# A minibinder against a phosphopantetheine-binding protein

The surface this binder covers belongs to a phosphopantetheine-binding protein from Actinomycetes. It is formed by helices and their adjoining loops, with exposed leucines and alanines set among acidic side chains. The binder, 66 residues long, lays two helices across it. Every structure and outcome described here is a computed prediction, and none comes from an experiment.

Target sequence: MTAEIRDFLLESLAEMKYSTDEIGEDTVLGPAGADLESLALAELALRVEDEYGVRFEADEAEAFAGLTVGEFCAVVAQRISTSAAT

Starting binder: SLTLKERLKEERKKIVSELAKEILKVAYERSKEVKAKYKNPEEIAKEEYKIKKEAFDKIKEIKKLN

Predicted starting complex, target first:
């Protein structure tokens, strides 16, 4: 599940015209790492919502700038697990 | 094998996805204009947040429409 989420993330970034060559598990999404803009983080969150049926708020998407790829995937996996349990 | 209800739901999901892509495309174009227009990083960040939030909210609203 997490590896599938990571693959989806990388495919989404490539579609959004970001280079994924230097993006790994420990890469921070925002300015400290991959330098994704606020709009790119929002688009990524919306793509995840659509793919996995989870929900994020706009302010949550902003907070993802501080997460690594691995941490983001874990948040997504937890949110999927919580949604499935309901 | 899909029922008529299920086919219509899938088609609506596809249309919503295409609309969401168009909304984001417009948002990216507006973001480029903001970066070209403003020099102050704080002003750029405020305008980009506004653009992002508007796009995000619109996409969530069209996902709720039947």
């Amino acid at each position: 599940m997490t590896a599938e989420i990571r693959d989806f993330l990388l495919e989404s970034l490539a579609e959004m015209k970001y280079s994924t060559d230097e993006i790994g598990e420990d890469t921070v999404l925002g300015p400290a790492g991959a330098d994704l803009e606020s709009l790119a983080l929002a688009e990524l969150a919306l793509r995840v919502e659509d793919e996995y049926g989870v929900r994020f708020e706009a302010d949550e998407a902003e907070a993802f700038a501080g997460l690594t790829v691995g941490e983001f995937c874990a948040v997504v996996a937890q949110r999927i697990s919580t949604s499935a349990a309901t | 094998s899909l029922t008529l209800k299920e086919r219509l739901k899938e088609e609506r999901k596809k249309i919503v996805s295409e609309l969401a892509k168009e909304i984001l495309k417009v948002a990216y174009e507006r973001s480029k204009e903001v970066k070209a227009k403003y020099k102050n990083p704080e002003e750029i960040a405020k305008e980009e947040y506004k653009i992002k939030k508007e796009a995000f909210d619109k996409i969530k609203e069209i996902k709720k429409l039947n």

Each mutant is made from the running best, initially the starting binder, and compared with it. All substitutions are in the binder.

## The two helices along the acidic surface

The first mutant combines K to H at position 13 with L to N at position 24, and is predicted to be harmful. Binder K13 only grazes target D50, while binder L24 rests against target E43. Polar asparagine may be a poor substitute for that packing, but the mutant cannot be placed reliably, and neither substitution is isolated.

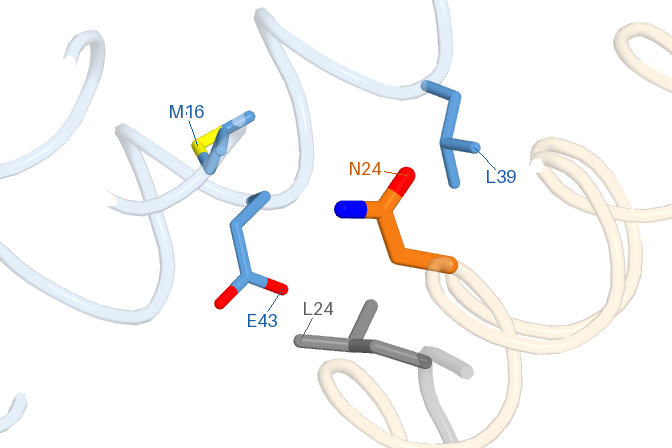
L to N at position 24, with the old side chain in gray, the new one in orange, and target M16, L39 and E43 in blue. Dashes in these pictures mark polar contacts in a single prediction; the text goes by what most predictions agree on, which may be fewer bonds.

With K to Y at position 53, the modelled interface deteriorates. The lysine has no consistent partner on the target, and the tyrosine's placement is uncertain, so the contacts do not explain the result.

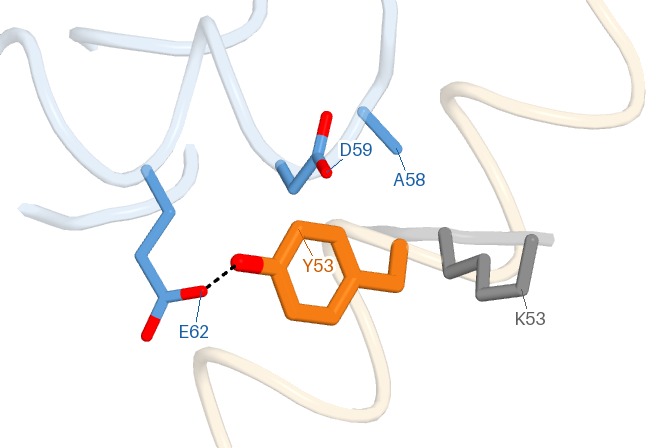
K to Y at position 53, with target A58, D59 and E62.

Pairing K to R at position 52 with F to L at position 56 is predicted to weaken binding. Binder K52 lies against target S38, L39 and A42 and forms a salt bridge with target E62. Binder F56 covers target A42, L46, F56, E57 and A58. Leucine might cover less of that patch, or arginine might crowd its neighbours, but there is no dependable pose to help decide.

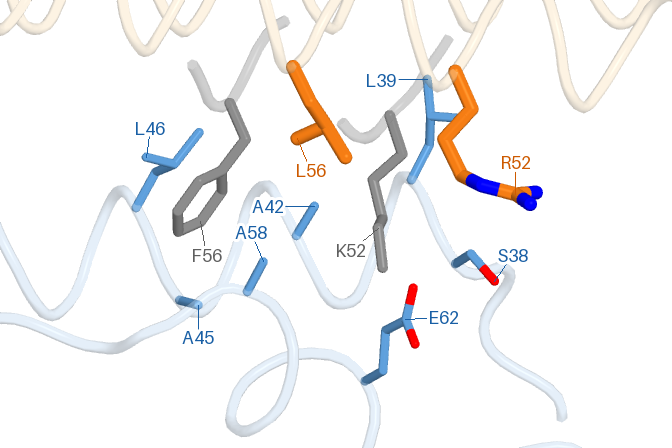
K to R at position 52 and F to L at position 56, with target S38, L39, A42, L46, A58 and E62.

On its own, K to R at position 13 is predicted to be harmless, though it brings no gain. Arginine preserves the positive charge of a residue that only brushes target D50, which may explain the tie, although the mutant's pose is uncertain. The starting binder remains the running best.

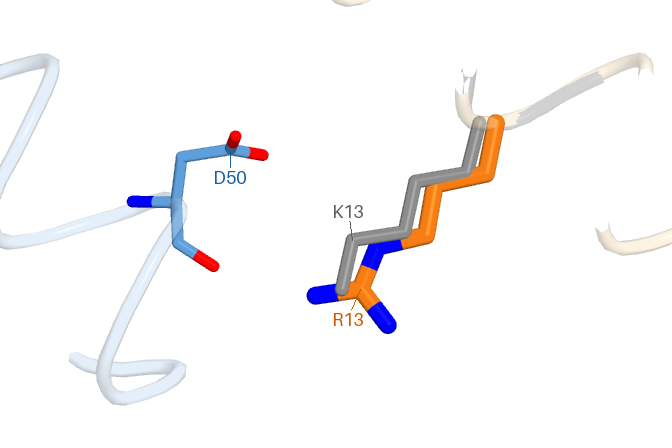
K to R at position 13 near target D50, with the mutant laid onto the earlier design's pose.

## The second helix opposite target S38 and L39

Substituting K to A at position 52 is predicted to strengthen binding greatly. Alanine still touches target S38 and L39, but gives up the contact with target A42 and the salt bridge to target E62. Elsewhere, packing appears between binder Y49 and target E62, binder K53 and target A58, and binder K60 and target E49. A small, helix-favoring residue plausibly lets the whole helix settle better, which can outweigh a salt bridge. This mutant becomes the running best.

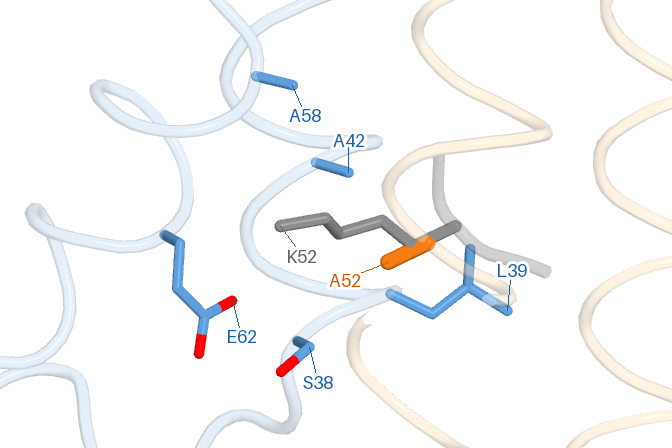
K to A at position 52, with target S38, L39, A42, A58 and E62.

When E to W at position 48 accompanies A to R at position 52, the modelled interface deteriorates sharply. Binder E48 sits near the like charge of target E37, so replacing it could relieve repulsion. However, tryptophan is bulky, and arginine puts a long side chain back where alanine meets target S38 and L39. Crowding is a reasonable guess, with no reliable pose to confirm it.

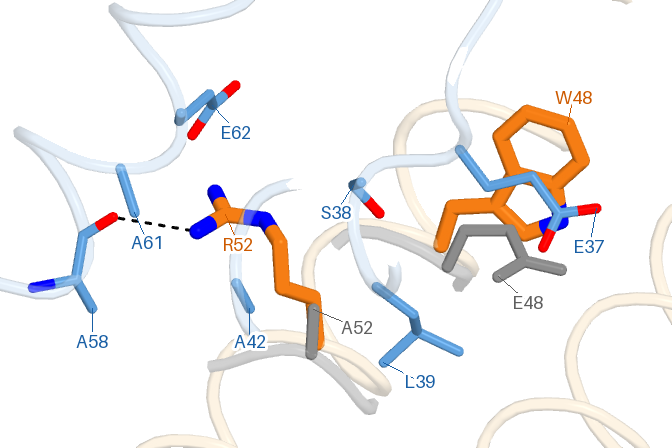
E to W at position 48 and A to R at position 52, with target E37, S38, L39, A42 and E62.

The single substitution A to L at position 52 is predicted to be harmful. Leucine keeps target S38 and L39 and also reaches target A42, while binder F56 picks up target A61. Farther along, binder K60 loses its packing against target L46 and E49. The larger residue may gain local contact at the cost of how the rest of the helix sits.

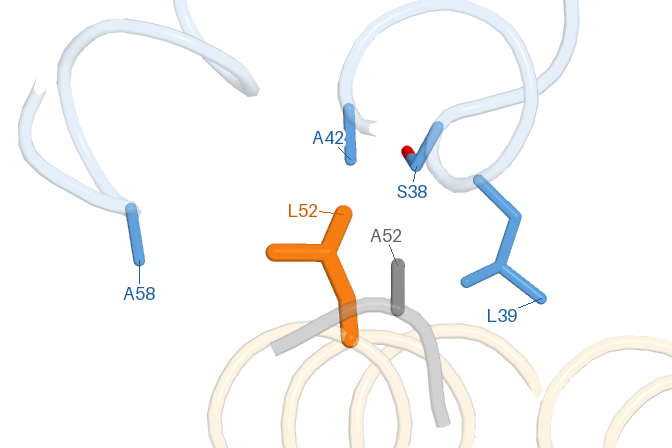
A to L at position 52, with target S38, L39, A42 and A58.

Together, A to G at position 52 and K to A at position 63 are predicted to weaken binding. Glycine scarcely reaches target L39 and A42, and it generally destabilizes helices. Binder K63, which pairs with target E49 in the starting design and target D50 in the running best, gives way to an alanine with no lasting contact. Either loss could be responsible.

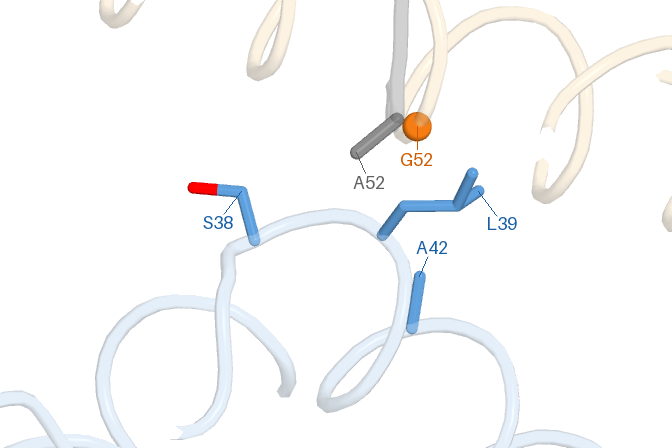
A to G at position 52, with target S38, L39 and A42.

## The flanks at target E43 and D59

A mutant carrying Y to F at position 28 and K to E at position 63 is predicted to be very harmful. Binder Y28 leans on target L39 and hydrogen-bonds to target E43 through a hydroxyl that phenylalanine lacks. Glutamate reverses the charge that pairs with target D50. Both changes look chemically unfavorable, but the new contacts cannot be modelled with confidence.

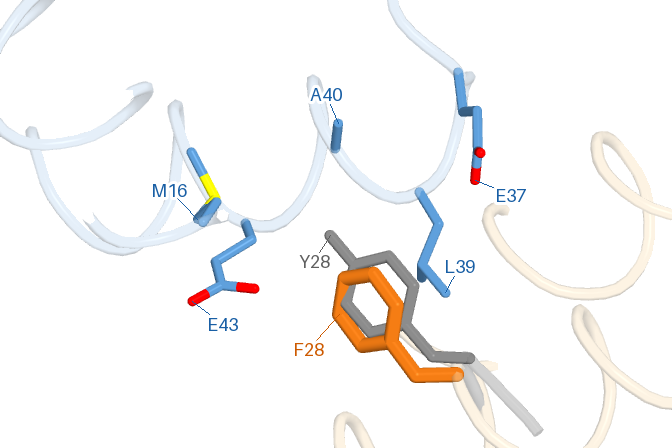
Y to F at position 28, with target M16, E37, L39, A40 and E43.

With Y to W at position 28 and Y to K at position 49, the modelled interface improves. Tryptophan retains the contact with target L39 and the hydrogen bond to target E43, while spreading onto target E37 and A40. At position 49, packing against target E62 gives way to a glancing contact with target S38. Binder F56 gains target A61, whereas binder K53 and K60 lose packing against target A58 and L46, respectively. The broader ring seems the likelier source of the gain, though it is not tested alone. Both substitutions are carried forward.

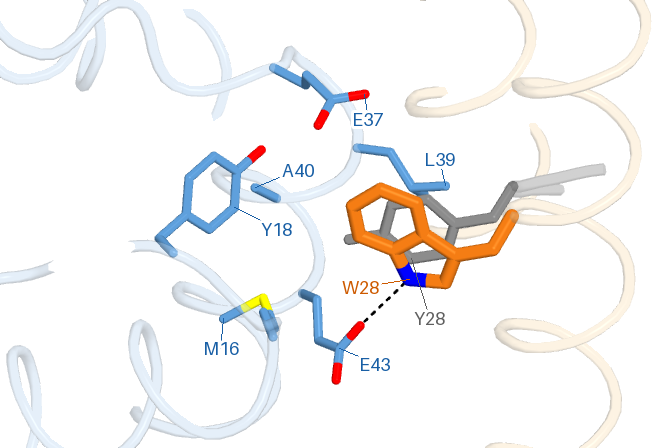
Y to W at position 28, with target E37, L39, A40 and E43.

Combining K to Y at position 53 with K to I at position 58 is predicted to be helpful. Where binder K53 only skims target E62, tyrosine lies across target A58, D59 and E62 and hydrogen-bonds to that aspartate. Position 58 has no steady contact before or after. The contacts point to tyrosine, although an indirect effect of isoleucine remains possible. The same tyrosine is predicted to be harmful in the starting binder, so its value appears to depend on other residues, perhaps the neighbouring binder A52. This mutant becomes the running best.

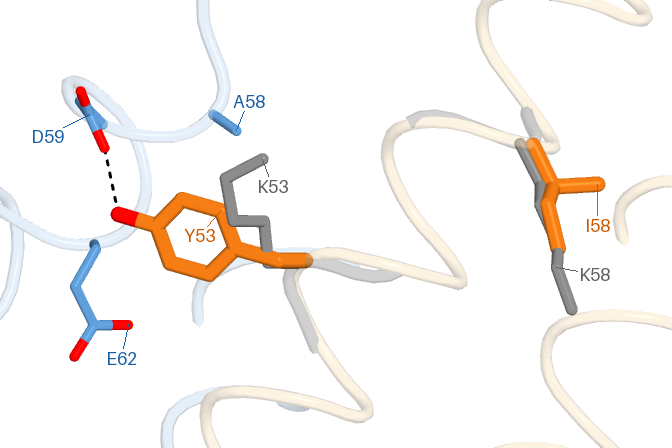
K to Y at position 53 and K to I at position 58, with target A58, D59 and E62.

Introducing L to S at position 24 and Y to F at position 53 is predicted to weaken binding substantially. Serine exchanges leucine's packing against target E43 for a hydrogen bond. Phenylalanine still covers target A58, D59 and E62, but loses the hydrogen bond to the aspartate. Neither serine's new bond nor added packing between binder K60 and target L46 appears to make up for the losses.

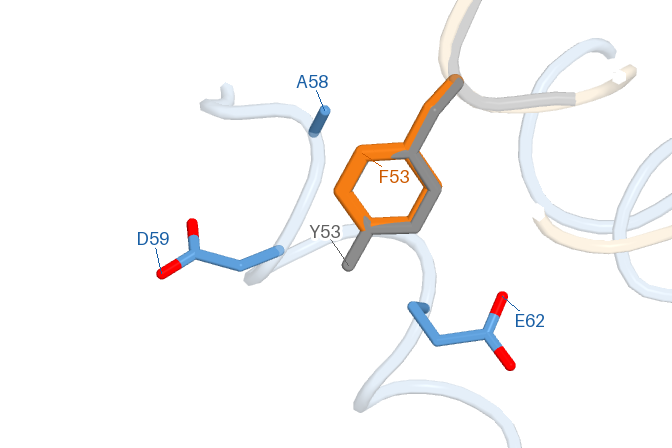
Y to F at position 53, with target A58, D59 and E62.

After L to D at position 24 alone, the modelled interface deteriorates markedly. A nonpolar side chain resting on target E43 becomes a negative charge beside that glutamate. Repulsion and lost packing are the likely causes, even though binder K60 gains contact with target L46.

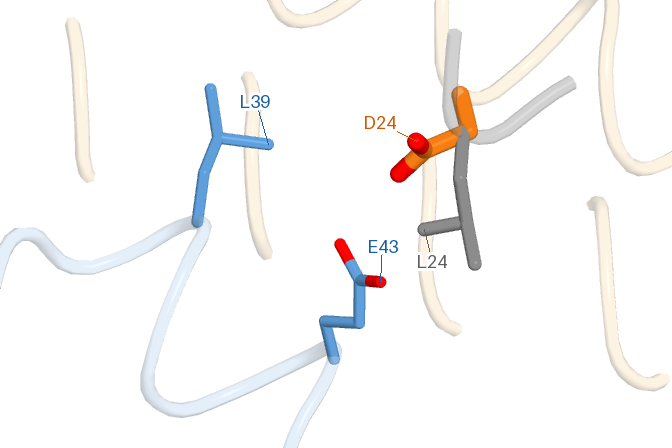
L to D at position 24, with target L39 and E43.

## The charged edges at target E37 and D50

The pair S to F at position 31 and K to I at position 35 is predicted to be strongly harmful. Binder S31 lightly touches target E37 and L39. Phenylalanine presses against that glutamate, but isoleucine gives up the salt bridge binder K35 makes with it. Binder E48 gains packing against target E37 and S38 and a hydrogen bond to the latter's backbone. Meanwhile, binder W28 loses target E37, and binder Y53 loses its hydrogen bond to target D59. The new contacts seem a poor trade for the old.

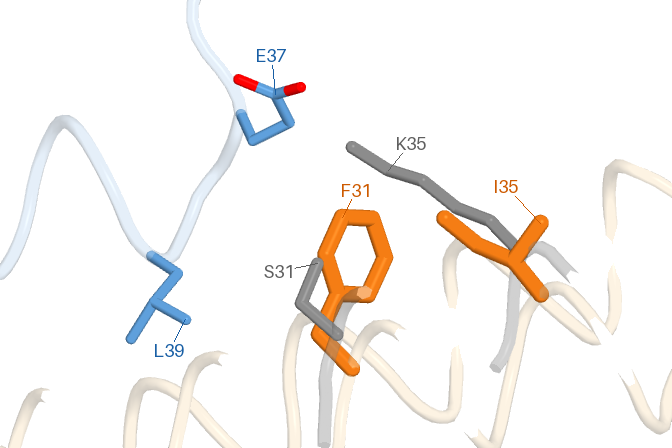
S to F at position 31 and K to I at position 35, with target E37 and L39.

With Y to F at position 53 and K to E at position 63, binding is predicted to weaken greatly. The ring at position 53 now contacts only target A58. At position 63, the salt bridge to target D50 is replaced by a negative charge near target E49. Binder K60 also loses packing against target E49, although binder K49 gains a salt bridge to target E62. The missing hydroxyl and the reversed charge may both contribute.

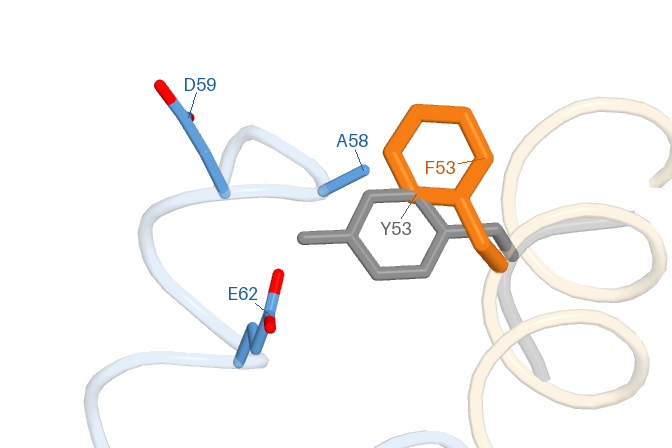
Y to F at position 53, shown beside target A58, D59 and E62.

## The first helix over target L39 and E43

By itself, W to K at position 28 is predicted to be very harmful. Lysine keeps contact with target L39 and forms a salt bridge with target E43, and binder K60 gains target L46. However, tryptophan's coverage of target E37 and A40 disappears. Even on an acidic target, a complementary charge apparently cannot replace this broad ring.

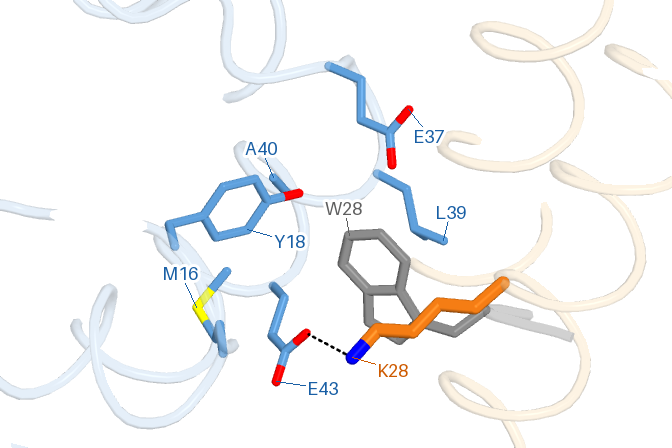
W to K at position 28, with target E37, L39, A40 and E43.

For W to M at position 28 with A to I at position 55, the modelled interface deteriorates severely. Methionine makes only faint contact with target L39 and E43, without the hydrogen bond, and binder K60 loses packing against target E49. Position 55 just grazes target L39 with either residue, so the loss of tryptophan is the more plausible cause.

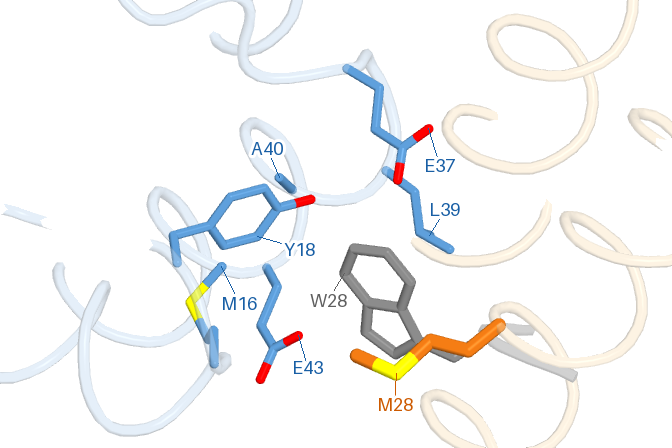
W to M at position 28, with target E37, L39, A40 and E43.

Joining L to F at position 24 with K to I at position 49 is predicted to weaken binding considerably. Phenylalanine extends beyond target E43 to target L39, A42 and L46, and binder I51 gains target L39. Binder K49 lies against target E62 in the running best, whereas isoleucine hardly reaches target S38 or E62. Binder K60 also loses packing against target E49. The ring may disturb the fit, or the lysine may be missed; the added contacts alone would suggest the opposite outcome.

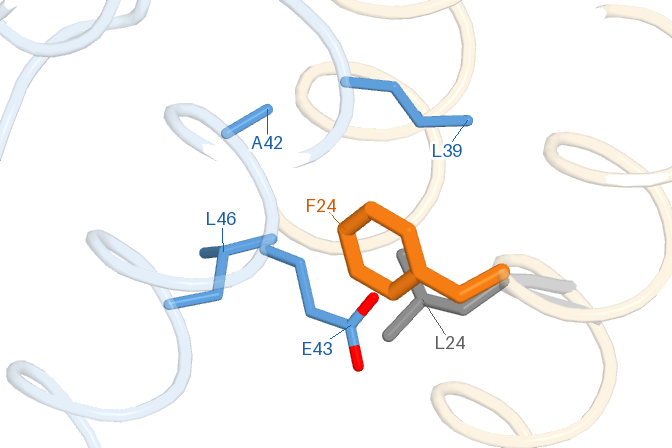
L to F at position 24, with target L39, A42, E43 and L46.

A mutant with W to H at position 28 and K to D at position 49 is predicted to be highly harmful. Of tryptophan's partners, histidine keeps only target L39. Aspartate trades packing against target E62 for a hydrogen bond to target S38. Binder Y53 loses its bond to target D59 and its contact with target E62, while binder K60 gains target L46. A smaller ring and extra negative charge are both plausible liabilities.

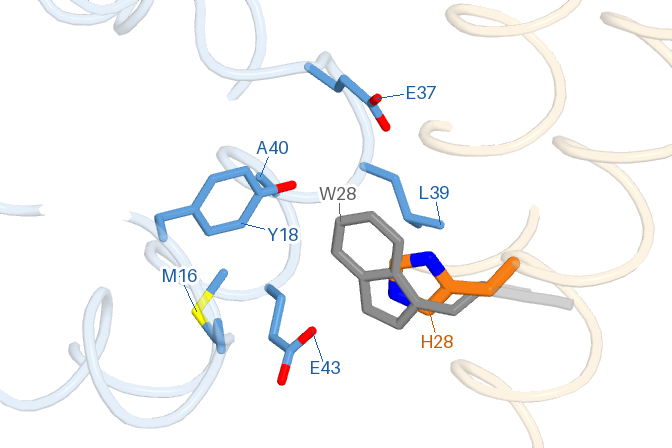
W to H at position 28, with target E37, L39, A40 and E43.

## The interface as a whole

The overall best design carries Y to W at position 28, Y to K at position 49, K to A at position 52, K to Y at position 53 and K to I at position 58. It is predicted to bind far better than the starting binder, and its interface is modelled with confidence.

Final binder: SLTLKERLKEERKKIVSELAKEILKVAWERSKEVKAKYKNPEEIAKEEKKIAYEAFDIIKEIKKLN

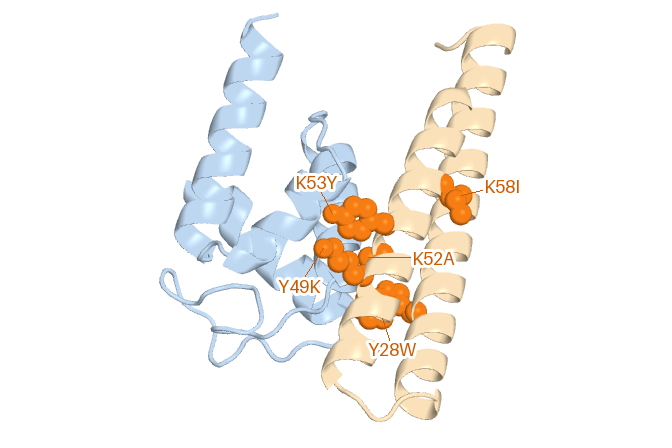
The final complex, with the target in pale blue, the binder in pale orange, and side chains that differ from the start as orange spheres.

On the first helix, the predictions favor tryptophan at position 28, where it covers target E37, L39 and A40 while hydrogen-bonding to target E43. They also favor a medium-sized nonpolar residue, leucine, at position 24.

On the second helix, they favor alanine at position 52, opposite target S38 and L39. In that setting, tyrosine at position 53 offers both a ring for packing and a hydroxyl for target D59. Binder F56 and I59 supply nonpolar contact around target L46, though neither is tested alone. Around the edges, binder K35, K60 and K63 pair with target E37, E49 and D50, respectively, and binder K49 rests on target E62.

The predictions argue against long side chains at position 52, smaller replacements for binder W28, and new acidic residues facing the target's carboxylates. They also caution against judging a substitution by an added contact or salt bridge, since several mutants gain one and are still predicted to bind worse.